Mutational analysis of a minibinder against a nucleotidyl transferase domain

The starting design was a 68-residue minibinder that laid two helices against its target, a polymerase nucleotidyl transferase domain-containing protein. All structures and binding outcomes here were computed, and none came from an assay.

Target sequence: MAPAVAERAVELERLCRLHRVQRLDLFGSAATGAYRADESDLDFLVEFKPTDILGARADSYFGLLEALEELFGHPVDLVVESAIDNPYFRESVEESRTPLYAA

Starting design: RARSRLTIERVLRYARRFEQRIERRIERRFFPPGDGGGPPDPAELLLLMALVRQFQELFRDFLRALAA

This is the structural model for those sequences.
Amino acid sequence: MAPAVAERAVELERLCRLHRVQRLDLFGSAATGAYRADESDLDFLVEFKPTDILGARADSYFGLLEALEELFGHPVDLVVESAIDNPYFRESVEESRTPLYAA
Amino acid sequence: RARSRLTIERVLRYARRFEQRIERRIERRFFPPGDGGGPPDPAELLLLMALVRQFQELFRDFLRALAA
């Protein structure tokens, strides 16, 4: 796991609680240790707590995305687990996913 | 009953950020700086497709909130 992510575990927990996250994982090169600071992106996989409130899914997603980009000082990718339909992509994500937070 | 804090200005801001994010992702993954970039990994294309799909779903959530 990239040290920049590990160093921010307390703040990541705070953001996950604030944005109603059920689970947050790191995947891709930052999770496997193949991360290159100037060439790699941070890829996060998220599952949000269920809600019946209209617009709340969008508020949680974009609020968390903005907060993560602020925390790390550069753009990140934030993928919602339910958006993964392709089995090859799911397998690729599963190979590298590393837990950061679980409610 | 359910109340969203969404406004038209927030929706426009999210749309602009989505566009900028997709463009940046395409530039970084398919046209990396220098000559060292190889052809894109299929997993990178699938990640991009997942990002587009989830934005469509989130946009529908916005529209439902506005219609309520």

Arginines on the binder's helix 1 faced the acidic target residues D41, D43, D59, E66, E69 and D77. Helix 2 ran from target F89 past Y61 to the loop around L54. Each variant was built on the best design so far, called the parent. Mutations always refer to the binder.

The first variant combined R29->E, L47->R and D61->N. R29 had paired with target D41, L47 had touched target F89, and D61 had bound target R57 and the nearby backbone. The set was judged a loss for predicted binding. R47 reached target D43 and D77, but this apparently did not offset the lost salt bridges and backbone hydrogen bonds.

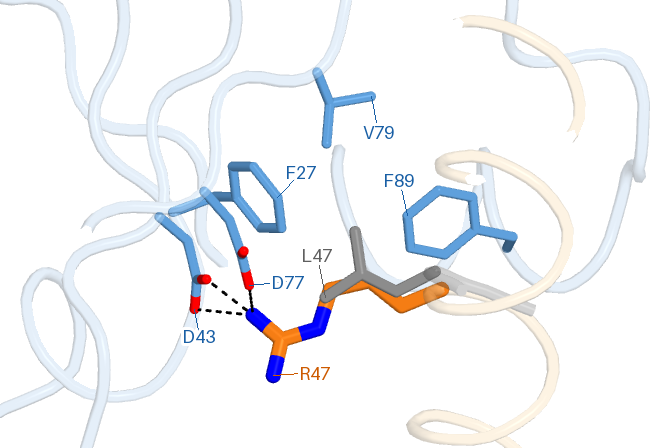
L47->R near target D43, D77 and F89, with the old side chain gray, the new orange and target residues blue. The close-ups each come from a single predicted structure, whose polar contacts are dashed; the text follows the consensus of the predictions, so the two can differ.

Next came R13->H, R28->N, A50->R and L51->F. R28 had paired with target D41 and A50 had met target F89, while the others made only glancing contact. Considered together, these greatly worsened predicted binding. No reliable pose emerged, so contacts could not explain the result.

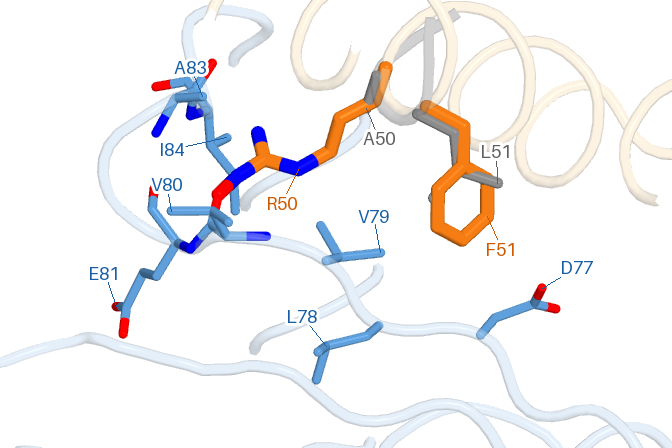
A50->R and L51->F near target V79, A83 and I84.

S4->Y, R17->N, R21->Y and D61->Q replaced a loop serine and the partners of target E66, E69/D77 and R57, respectively. When binding was modelled, the result was a large loss relative to the parent. The binder could not be placed with confidence, leaving the cause unresolved.

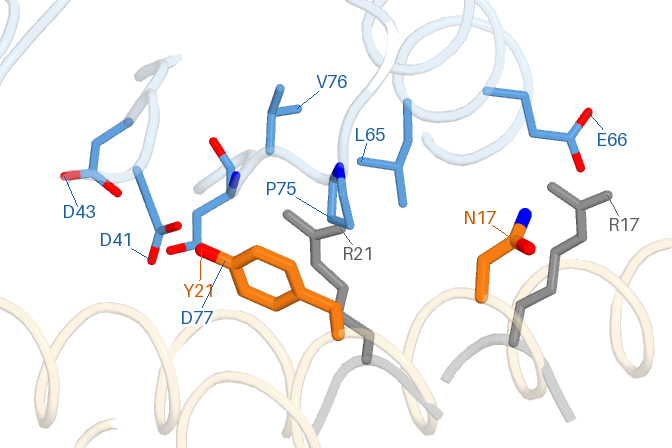
R21->Y and R17->N, overlaid on the parent's pose, near target L65, E66 and D77.

Y14->R and Q54->D altered a tyrosine resting on target F62 and a glutamine hydrogen-bonded to target Y61 and the L78 and V80 backbone. Engineered into the parent, they loosened predicted binding. R14 gained salt bridges, but D54 kept only the hydrogen bond to V80. Aspartate, shorter and lacking an amide donor, probably fitted poorly.

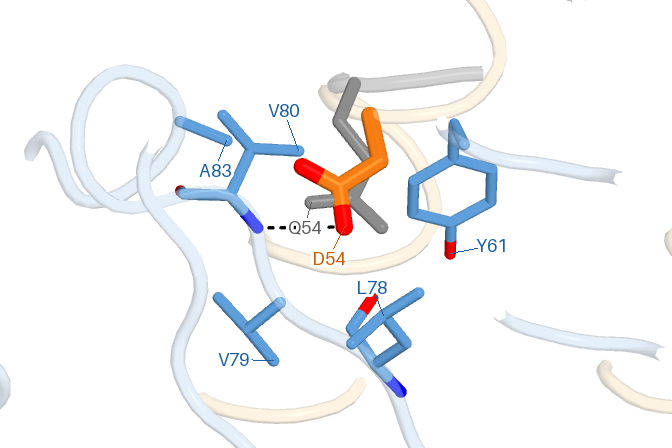
Q54->D near target Y61, L78 and V80.

In the R5->N, Y14->A and L51->K variant, the old residues had respectively grazed target D59, rested on F62 and skirted the D77 strand. Predicted binding was impaired. K51 paired with target D77 and A14 still touched target F62, but losing the aromatic ring or partly burying a charge may have been costly.

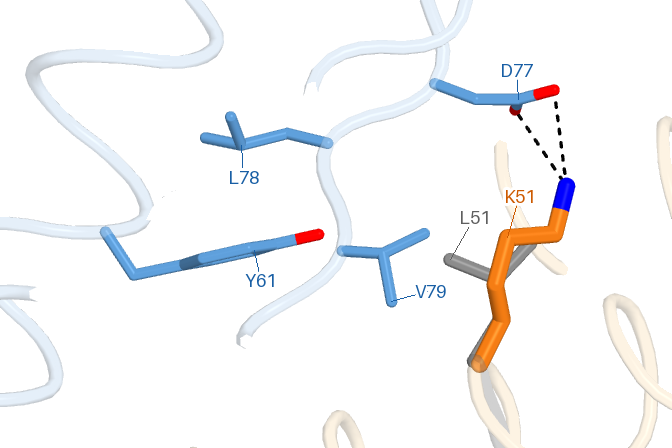
L51->K near target Y61, D77 and V79.

L6->W, R21->V and R28->E replaced a peripheral loop leucine and arginines paired with target E69/D77 and D41. On balance, this made little difference to predicted binding. Those salt bridges vanished while binder R13 paired with target E66, suggesting that some helix 1 charges were dispensable.

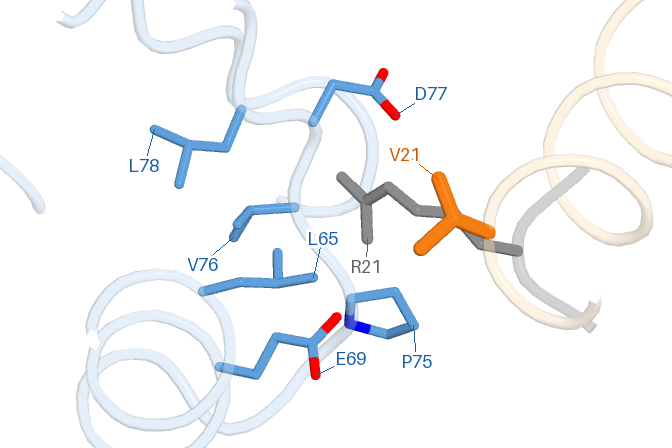
R21->V near target L65, E69 and D77.

Y14->R returned with R29->V, at the positions facing target F62 and D41. The pair improved predicted binding and became the parent. V29 had no steady contact, whereas R14 stayed on target F62 and bridged D59 and E66. Arginine plausibly suited an aromatic ring flanked by acids, which also pointed to Q54->D as the earlier liability.

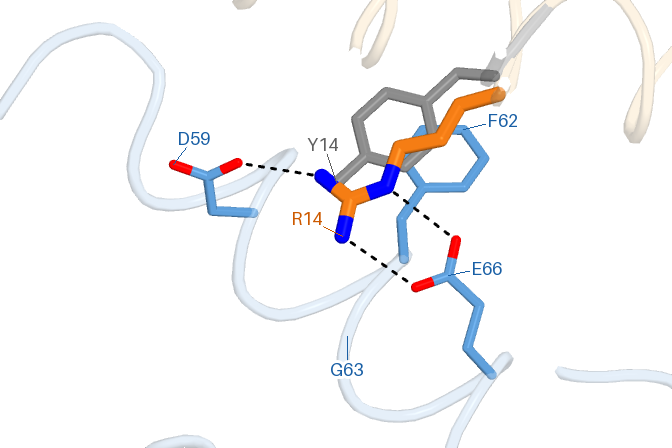
Y14->R near target D59, F62 and E66.

R21->E, L47->G, R64->A and A65->I followed. R21 had contacted target L65 and E69, L47 had met target F89, and the others lay by target L54. Computed binding fell far below the parent's. E21 sat near target E69 and D77, probably repelling them, and glycine gave up most of the F89 contact and may have weakened helix 2.

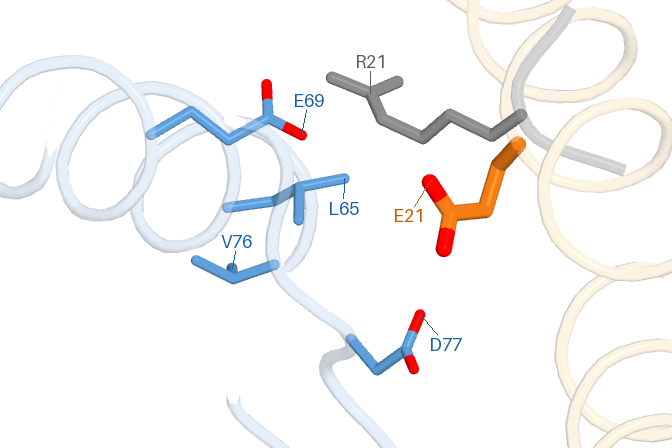
R21->E near target E69 and D77.

L46->Q and L47->Y changed the leucines on target F89, the first of which also touched N86 and Y88. Introduced together, they roughly preserved predicted binding, and the parent was retained. Y47 reached target F27 and V79 and hydrogen-bonded to D43, but the broader contact brought no evident net benefit.

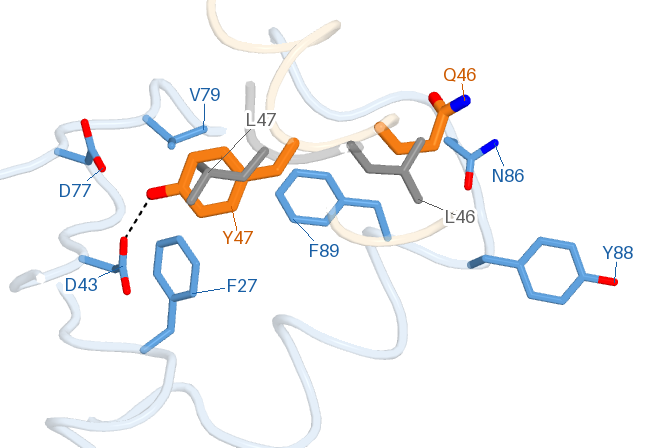
L47->Y and L46->Q near target F27, D43 and F89.

L46->Q was then paired with A50->T, where alanine had only brushed target A83 and F89. Predicted binding improved, and both were carried forward. Q46 kept target N86 and F89, while T50 settled against target A83 and I84. Threonine probably filled a small gap, although it was not tested alone.

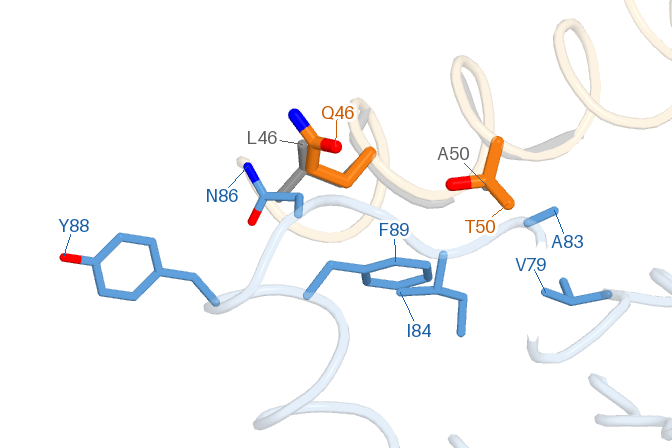
L46->Q and A50->T near target A83, I84 and F89.

R14->M and R64->E removed the arginine bridging target D59 and E66 and another lying on target L54, close to the like charge of R57. This amounted to a loss for predicted binding. M14 lay against target F62, L65 and E66, but nonpolar contact apparently could not replace the salt bridges.

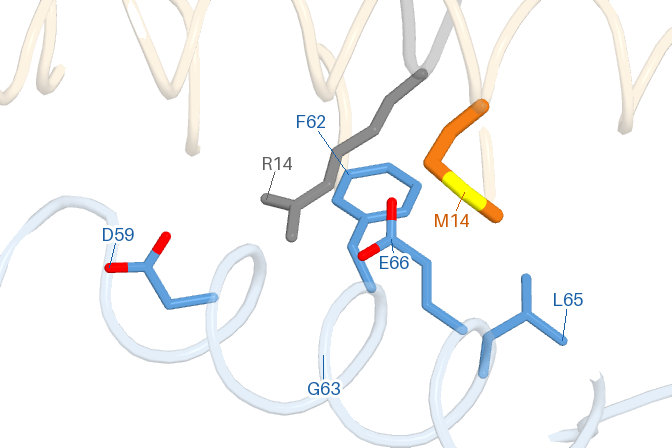
R14->M near target D59, F62 and E66.

R64->E recurred with F18->M, A43->I and F62->M. F18 had lacked steady contact, A43 had grazed target F89, and binder F62 had covered target A58, D59 and F62. Taken together, these improved predicted binding and were kept. M18 reached target F62, I43 met target F89 and S92, and M62 retained target A58. Binder A2 and S4 also formed backbone hydrogen bonds with target L54. New packing and relief of repulsion near target R57 may both have contributed.

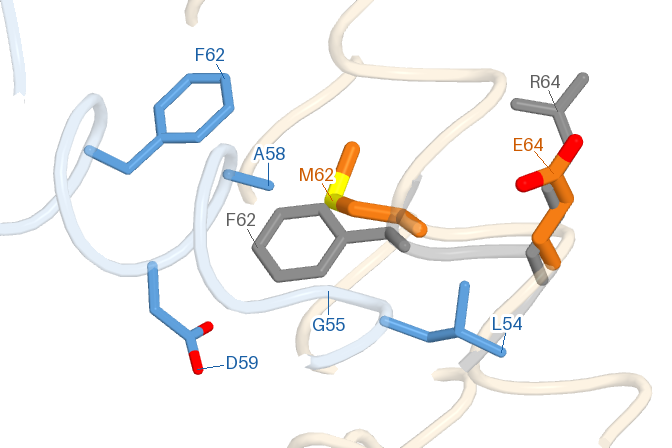
F62->M and R64->E near target L54, A58 and F62.

R3->K, Q20->E and R21->L altered a loop contact with target L54, a position without a steady partner, and an arginine bound to target E69 and the V76 backbone. Modelled binding showed a gain, making this the parent. K3 stayed on target L54, E20 remained free and L21 made only light contact. Binder R24 and L58 gained packing on target P75 and R57, respectively, so the benefit may have been indirect.

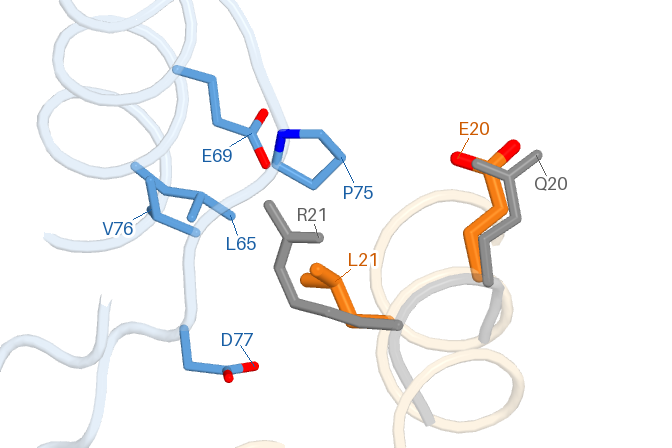
R21->L and Q20->E near target L65, E69 and V76.

Q46->I, T50->S and A65->G changed residues lying on target N86/F89, A83/I84/F89 and L54, respectively. Built into the parent, they sharply loosened predicted binding. I46 kept its partners, but S50 held only target A83 and G65 scarcely reached L54. Small losses of nonpolar bulk probably mattered at these sites.

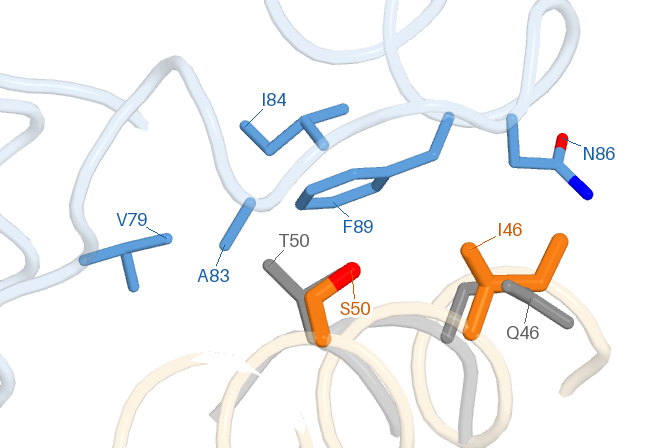
T50->S and Q46->I near target A83, I84 and F89.

V29->R and G38->Q affected helix 1 and loop positions with no steady target contact. Binding was predicted to be impaired. R29 regained its salt bridge to target D41 and Q38 stayed free, so the contacts did not explain the loss.

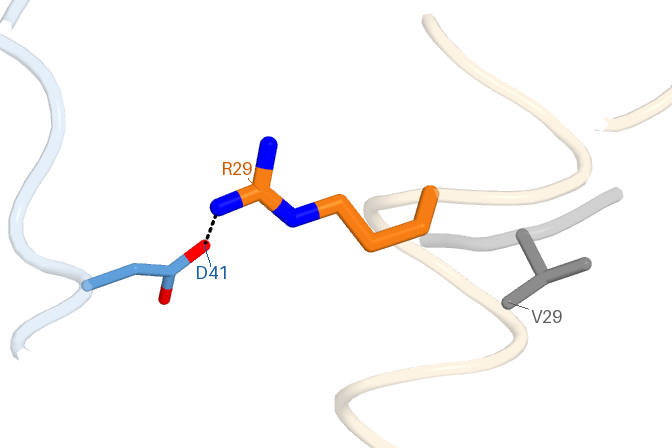
V29->R near target D41.

A2->L, R13->M, Q54->R and F55->V replaced partners of the target's L54 backbone, E66, Y61/L78/V80 and Y61, respectively. The combination proved a loss for predicted binding. R54 still touched target Y61 and V80 but lacked the hydrogen bonds, and the other mutated residues disengaged. Any of these losses could have contributed.

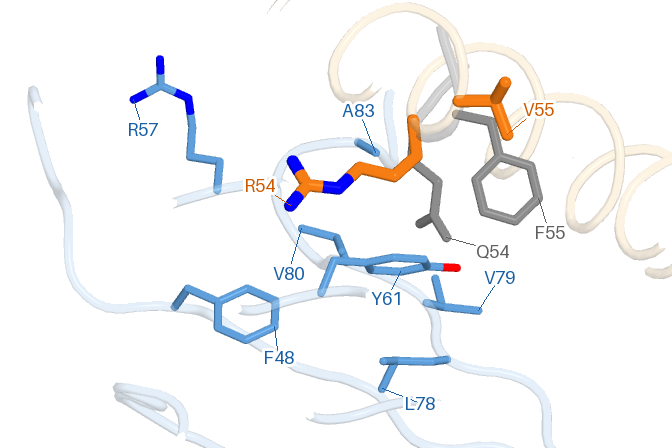
Q54->R and F55->V near target Y61, L78 and V80.

R53->N, Q54->M, L58->Y and D61->I changed helix 2 where it met target D85, the L78/V80 backbone, Y61/F62 and R57, respectively. Considered as a group, they worsened predicted binding. N53 lost contact, while the others still packed against the target. The missing hydrogen bonds and salt bridges were the likely cost.

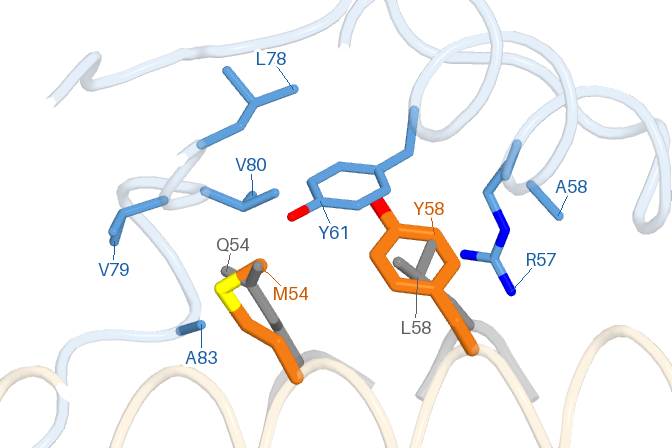
Q54->M and L58->Y near target A58, Y61 and V80.

The best design was the parent established by R3->K, Q20->E and R21->L, which also carried Y14->R, F18->M, R29->V, A43->I, L46->Q, A50->T, F62->M and R64->E. It was predicted to bind far better than the start, with a confidently modelled interface.

Final design: RAKSRLTIERVLRRARRMEELIERRIERVFFPPGDGGGPPDPIELQLLMTLVRQFQELFRDMLEALAA

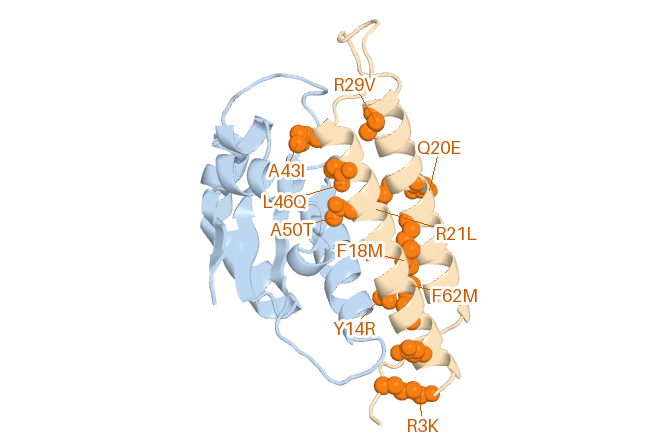
The final complex, with the target pale blue, the binder pale orange and side chains differing from the start as orange spheres.

Although mutations were always tested in groups, the predictions favored keeping the polar anchors of helix 2: Q54 for target Y61 and the L78/V80 backbone, D61 for target R57 and its neighboring backbone, and R53 for target D85. Around these they favored close packing, with I43, L47 and T50 by target F89, L58 on target Y61 and F62, and A65 and the N-terminal loop on target L54. On helix 1 they favored arginine at 14, methionine at 18 and further arginines facing the target's acids, although aliphatic residues served at 21 and 29. They disfavored combinations that put an acid at 21, glycine at 47 or 65, or serine or arginine at 50, or that replaced Q54 or D61. An added salt bridge did not by itself signal better predicted binding.